This site poses a problem of contrast. Two helices present a row of acidic and amide side chains, while the loop that follows one of them is greasy and rich in proline. A binder must satisfy carboxylates and bury nonpolar surface within the same few ångströms. The target is a MarR family winged helix-turn-helix transcriptional regulator from Streptomycetaceae, and the binder is an antibody Fv. Every structure and outcome here is a computed prediction; none has been tested at the bench.

Target sequence: MTGEDLLRLLVRTQIHLWEAADSALRDTHDLPLARYLPMRVIEQVPDCRIQDIAEQLAITNSGASQAVDKIERSGHAQRRPNPTDRRSSVVELTASGRELLDAAAKTLDQEMRRNLKVLPETARRQMADSLEALLAPLPD
Starting Fv, VH then VL: VH: EVQLQESGPGLVKPSETLSLTCTVSGFSLSWIVVSWVRQPPGKGLEWLGVMLSSGLTFYNSVFKSRLTISKDNSKNQVSLKLSSVTAADTAVYYCARQNLITAVLYYWGQGTLVTVSS VL: DIVLTQSPDSLAVSLGERATINCRASESLFLKNIEHLHWFQQKPGQPPKLLIYRADTRYSGIPDRFSGSGSRTDFTLTISSLQAEDVAVYYCHQARRVPYTFGGGTKVEIK

Residues are numbered sequentially along each chain, not by an antibody scheme. In the starting model, VH S53 and S54 hydrogen-bond to the target's E132, VH L100 packs against E132, L135 and A136, and VL Y100 hydrogen-bonds to the backbone of P137. This Fv is the first incumbent; each variant is compared with the incumbent of its moment.

Variant 1: VH V33 and L52

The mutations are VH V33->K and VH L52->F. In the incumbent, V33 in CDR-H1 makes only slight contact with the target's E132, and L52 in CDR-H2 packs on the same residue. For this variant, the interface with the target is predicted to bind far worse, so the incumbent stays. The model places neither new side chain with confidence. Lysine carries a charge opposite to that of E132, yet no salt bridge appears, and the contacts do not explain the size of the loss.

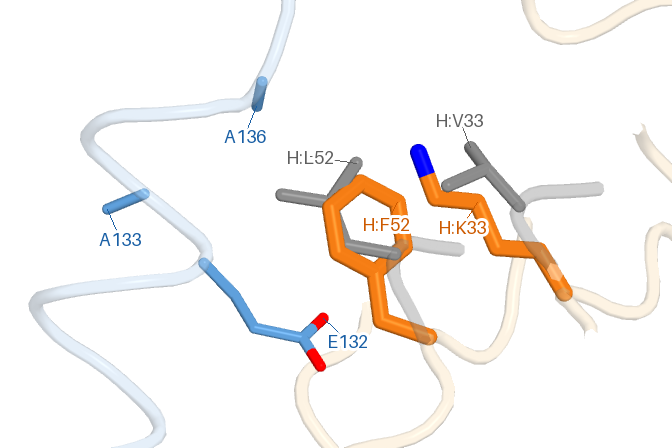
With old side chains in gray, new ones in orange and target residues in blue, VH V33->K and L52->F are shown near E132, A133 and A136. Dashes in these pictures mark polar contacts in a single prediction; a bond that most other predictions lack is treated as absent in the text.

Variant 2: VH I32 and T102

Here the mutations are VH I32->G and VH T102->E. I32 grazes the target's Q44 from CDR-H1, while T102 in CDR-H3 lies close to P137 without firm packing. With the incumbent as the baseline, the pair is predicted to lower affinity for the target, and it is not carried forward. Neither new residue has a dependable placement. Glycine removes a nonpolar side chain and glutamate brings a charge towards a nonpolar proline; either may contribute, but the pair cannot be separated.

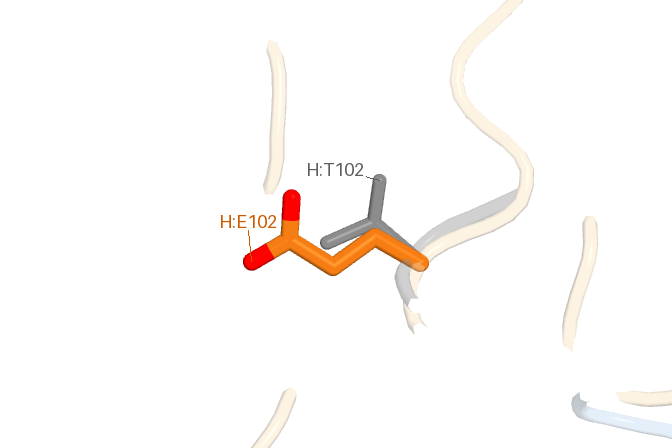
VH T102->E is laid onto the earlier design's pose, with no target residue close enough to be drawn.

Variant 3: VH S28 and S54

The mutations are VH S28->R and VH S54->R. S28 has no steady contact with the target. S54, in CDR-H2, is busy: it packs on A128 and D129, its side chain hydrogen-bonds to D129 and E132, and its backbone bonds to R125 and E132. The double mutation is likely a wash, by prediction, and the incumbent remains. R28 still finds no steady partner. R54 forms a salt bridge with D129 and keeps the backbone bond to E132, but loses the side-chain bond there. Nearby, VH F27 gains packing on V45 and P46 as W31 gives up R40. The new charge pairing may simply offset the lost hydrogen bonds.

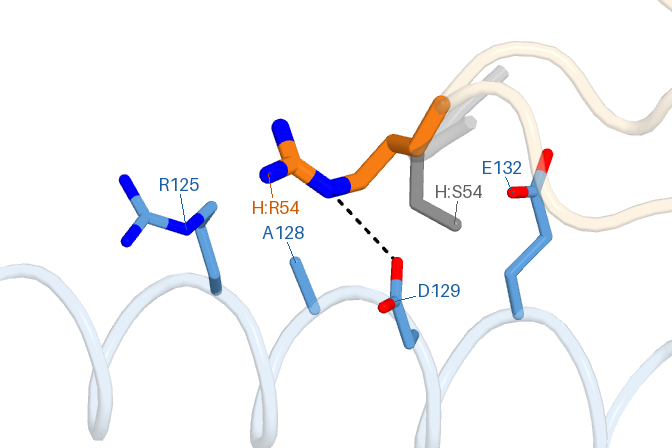
VH S54->R is shown beside the target's R125, A128, D129 and E132.

Variant 4: VH L52 and VL V98

VH L52->F returns, now with VL V98->T. L52 packs on the target's E132; V98, in CDR-L3, packs on P139. For this variant, the interface with the target is predicted to bind better, and it becomes the incumbent. F52 reaches further than leucine did, packing on E132, A136 and L138, whereas T98 only skims P137, L138 and P139. VH L56 also gains A133, and VL R97 gains L138 and P139. The larger aromatic probably suits this nonpolar patch, though threonine's share is not isolated.

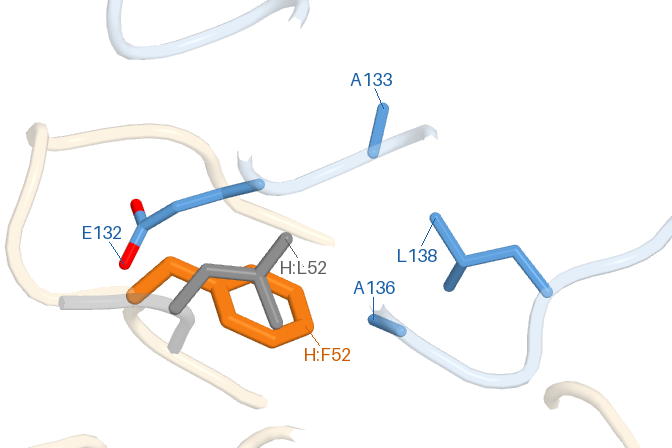
VH L52->F is shown against the target's E132, A133, A136 and L138.

Variant 5: VH G26, L56 and L100

Three mutations enter VH: G26->H, L56->Y and L100->Y. G26 lies near the target's E43 with little real contact, L56 packs on D129 and A133, and L100 packs on L135 and A136. With the incumbent as the baseline, the triple mutation is predicted to lower affinity for the target by a large margin, and the incumbent stands. None of the three new side chains settles into a reliable position. Two leucines give way to bulkier, more polar tyrosines, which may not fit where leucine did, but no single mutation can be blamed.

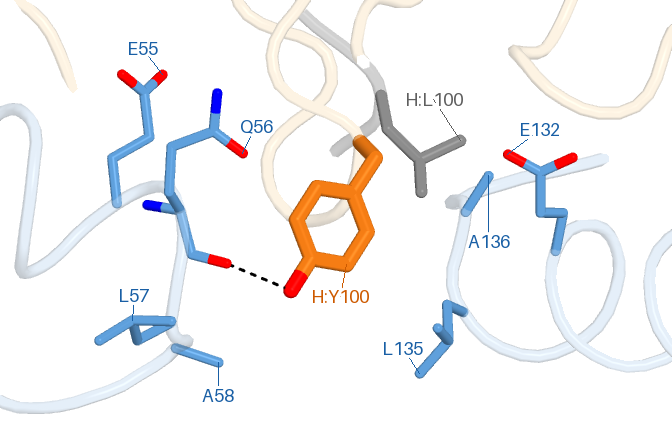
VH L100->Y is shown near target residues including E55, Q56, E132, L135 and A136.

Variant 6: VH N99 and Y106, VL H36

The mutations are VH N99->D, VH Y106->W and VL H36->Y. N99 comes near the target's Q56 without a firm contact, Y106 touches nothing steadily, and H36 in CDR-L1 packs on P137. The triple mutation is likely an improvement, according to the model, and becomes the incumbent. D99 hydrogen-bonds to Q56, W106 packs on V45 and P46, and Y36 keeps P137. Around them, VH I101 gains Q56, VH Y107 gains P46 and VL Y53 gains D52, while VL L31 loses P137. A plausible reason is that tryptophan's broad nonpolar surface suits V45 and P46, with the new hydrogen bond helping; the three mutations remain unseparated.

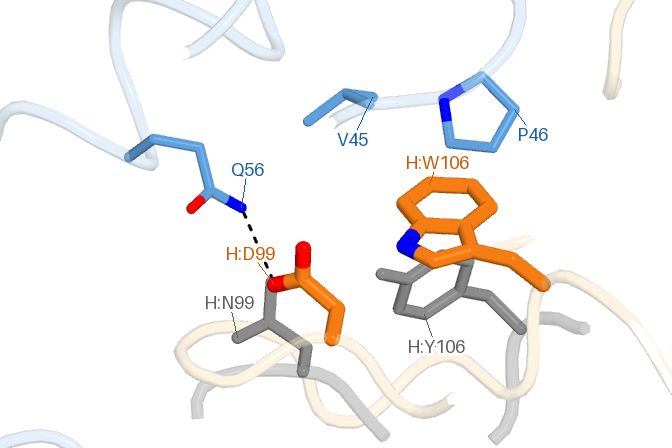
VH Y106->W and N99->D are shown with the target's V45, P46 and Q56.

Variant 7: VH F52 and VL T98

This variant reverses an earlier pair: VH F52->L and VL T98->V. In the incumbent, F52 packs on the target's A136 and L138, and T98 stays loosely near P137, L138 and P139. For this variant, the interface with the target is predicted to bind worse, so F52 and T98 stay. L52 goes back to packing on E132, and V98 packs on L138. Lost elsewhere are VH L56 on A133, a VL R58 salt bridge with D85, and VL R97 on L138. Shrinking the aromatic probably costs nonpolar contact. The pair now has support in both directions, but only as a pair.

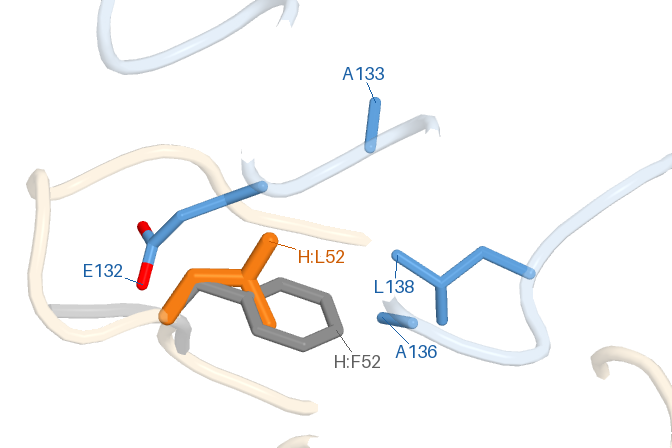
VH F52->L is shown against the target's E132, A133, A136 and L138.

Variant 8: VH W31 and F58

The mutations are VH W31->R and VH F58->Y. W31 now makes only marginal contact with the target's Q44, and F58 in CDR-H2 packs on L138. With the incumbent as the baseline, the pair is predicted to raise affinity for the target, and it is carried forward. R31 sits near R40, a like charge that should not help by itself. Y58 keeps its packing on L138. In VL, R58 gains a hydrogen bond to the backbone of T84 and S60 gains one to D47, while Y53 stops packing on D52. Those polar gains may account for the result, but how the VH mutations produce them is unclear.

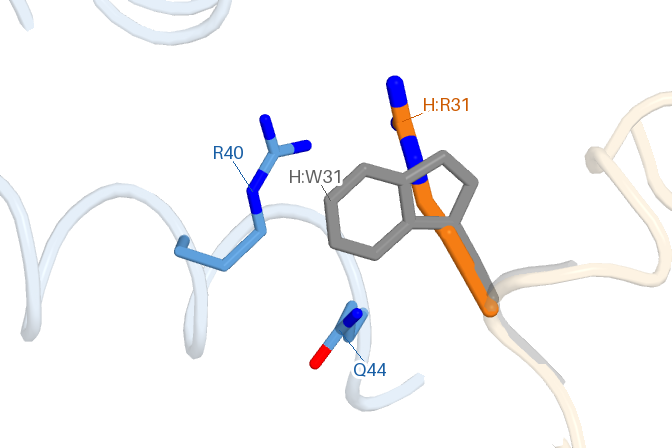
VH W31->R is shown near the target's R40 and Q44.

Variant 9: VH S54, VL I34 and R97

The mutations are VH S54->T, VL I34->M and VL R97->G. S54 packs on the target's A128 and D129 and hydrogen-bonds to D129 and E132; I34 sits loosely by E55; R97 packs on L138 and P139. The triple mutation is likely a setback, on the model's reckoning, and the incumbent holds. T54 preserves the hydrogen bonds and adds packing on E132, M34 packs on E55, and VL K32 gains a bond to the backbone of L135. Only G97 clearly gives something up, retaining faint contact with the proline-rich loop. Loss of the long arginine side chain is the likeliest cause, though not an isolated one.

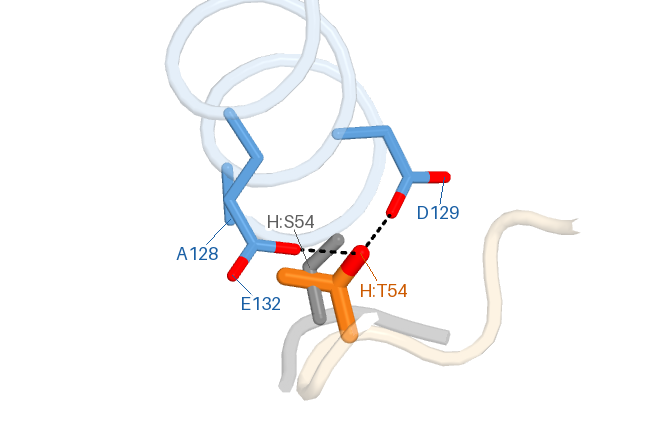
VH S54->T is shown beside the target's A128, D129 and E132.

Variant 10: VH L56 and VL S60

The mutations are VH L56->F and VL S60->H. L56 packs on the target's A133; S60, in CDR-L2, packs on D47 and hydrogen-bonds to it. For this variant, the interface with the target is predicted to bind worse, and neither mutation is kept. F56 trades A133 for D129, and H60 still packs on D47 but without the hydrogen bond. VL R97 also loses L138, although VH Y58 gains P139 and VL Y53 gains D52. Moving a nonpolar ring from an alanine to an aspartate looks like a poor exchange, and the lost hydrogen bond may add to it.

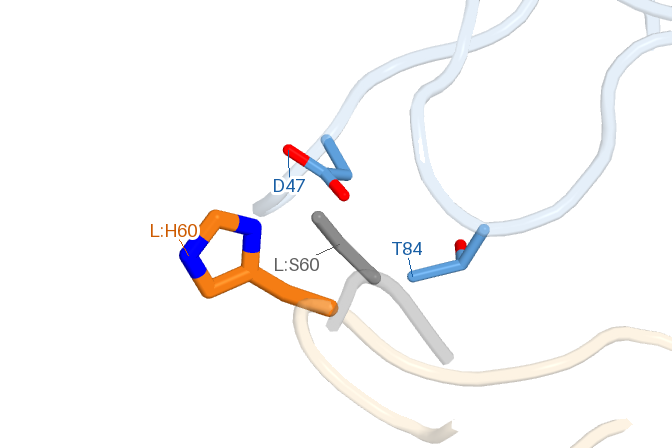
VL S60->H is shown near the target's D47 and T84.

Variant 11: VH I101 and VL I34

The mutations are VH I101->T and VL I34->Y. I101, in CDR-H3, packs on the target's Q56 and L135, while I34 rests lightly near E55. With the incumbent as the baseline, the pair is predicted to lower affinity for the target, so the incumbent remains. T101 keeps L135 but drops Q56, and VH L100 loses A136. Y34 gains packing on E55, which evidently does not compensate. Threonine is smaller and more polar than isoleucine, a likely handicap against L135.

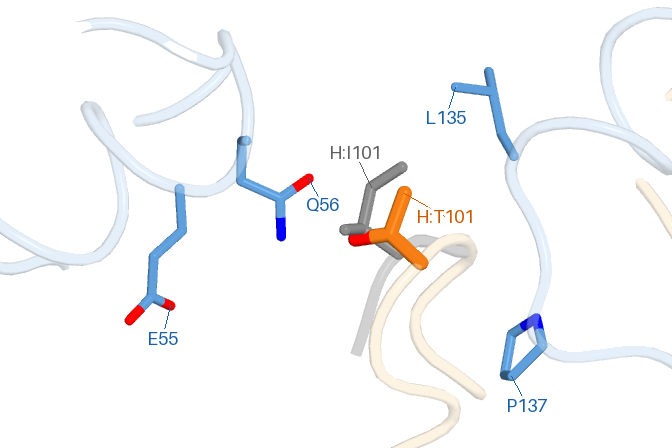
VH I101->T is shown near the target's E55, Q56, L135 and P137.

Variant 12: VH R31 and A103, VL Y100

The mutations are VH R31->K, VH A103->D and VL Y100->Q. R31 lies near the target's like-charged R40, A103 packs on P137, and Y100 hydrogen-bonds to the backbone of P137. The triple mutation is likely a severe setback, as modelled, and is dropped. No new side chain has a trustworthy placement. Lysine preserves the charge at 31, so suspicion falls more on the other two: aspartate puts a charge where alanine met a proline, and glutamine lacks tyrosine's aromatic ring.

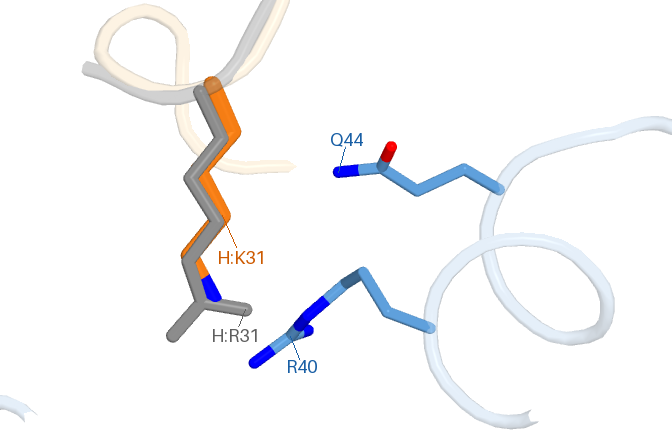
VH R31->K is shown near the target's R40 and Q44.

Variant 13: VH I101 and VL Y100

Both positions have been seen before; the mutations are now VH I101->N and VL Y100->L. I101 packs on the target's Q56 and L135, and Y100 hydrogen-bonds to the backbone of P137. For this variant, the interface with the target is predicted to bind far worse, and the incumbent stays. N101 gains a hydrogen bond to Q56 but abandons L135. VL L100 has no steady contact, since leucine's side chain cannot hydrogen-bond. VH S53 also loses its backbone bond to E132, and VH L100 its packing on L135. New packing by VH S54 and L56 on E132, and by T102 on E55, does not make up the difference.

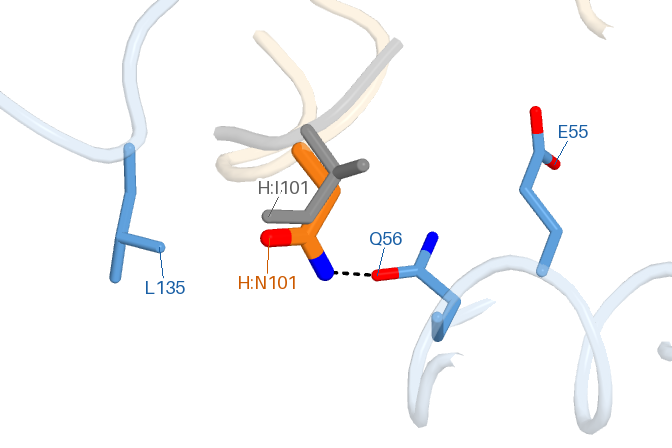
VH I101->N is shown near the target's E55, Q56 and L135.

Variant 14: VH D99, VL R54 and S60

The mutations are VH D99->S, VL R54->Y and VL S60->F. D99 hydrogen-bonds to the target's Q56; R54 packs on Q51 and E55 and forms salt bridges with D52 and E55; S60 packs on and hydrogen-bonds to D47. With the incumbent as the baseline, the triple mutation is predicted to lower affinity for the target sharply, and it is rejected. S99 makes only faint contact with Q56. Y54 keeps E55 through packing and a hydrogen bond but loses both salt bridges. F60 spreads over D47, N82, P83 and V90. Losing arginine's positive charge beside two acids is the likeliest cost, though the three changes are confounded.

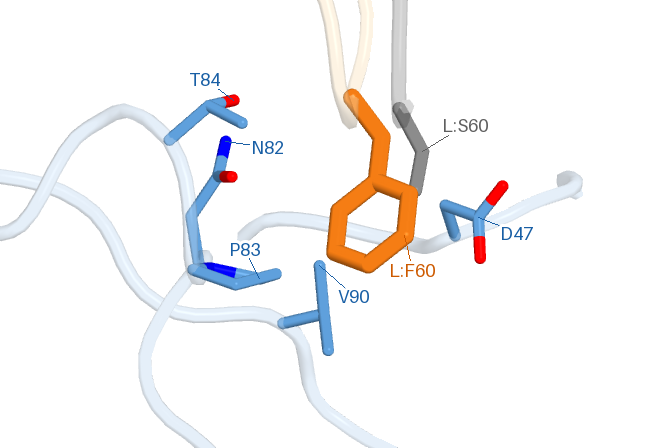
VL S60->F is shown near the target's D47, N82, P83, T84 and V90.

The overall best

The best design is the one that emerged from variant 8. It differs from the start by VH W31->R, L52->F, F58->Y, N99->D and Y106->W, and by VL H36->Y and V98->T. Its predicted gain over the starting Fv is large, and the model is confident of its interface.

Final Fv, VH then VL: VH: EVQLQESGPGLVKPSETLSLTCTVSGFSLSRIVVSWVRQPPGKGLEWLGVMFSSGLTYYNSVFKSRLTISKDNSKNQVSLKLSSVTAADTAVYYCARQDLITAVLWYWGQGTLVTVSS VL: DIVLTQSPDSLAVSLGERATINCRASESLFLKNIEYLHWFQQKPGQPPKLLIYRADTRYSGIPDRFSGSGSRTDFTLTISSLQAEDVAVYYCHQARRTPYTFGGGTKVEIK

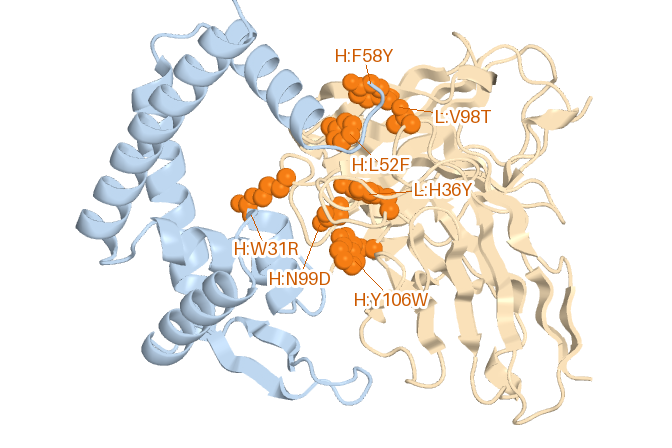
The whole final complex is shown with the target in pale blue, the binder in pale orange, and side chains that differ from the start as orange spheres.

What this target wants

The predictions favor nonpolar side chains over the patch formed by A133, L135, A136 and L138. VH F52 serves there, supported together with VL T98. VH L56, L100 and I101 also belong to this group: every replacement tried at these positions sits in a losing variant, always with company.

The acidic helices call for polar or positive partners. VL R54 answers D52 and E55, and VL S60 answers D47. VH S54 answers D129 and E132; arginine there is roughly neutral, and threonine appears only in a losing triple. VH D99 suits Q56, while VH W106 covers V45 and P46.

At the proline-rich loop, VL Y100 looks hard to replace, since both glutamine and leucine accompany large predicted losses. VL R97 appears useful for its length as well as its charge. Acidic side chains at VH T102 and A103, near P137, are best avoided. So is counting contacts alone: VL M34 and Y34 both gain packing on E55 within variants that are predicted to lose. VH R31 remains a puzzle, accepted in a winning pair despite its like-charged neighbor R40.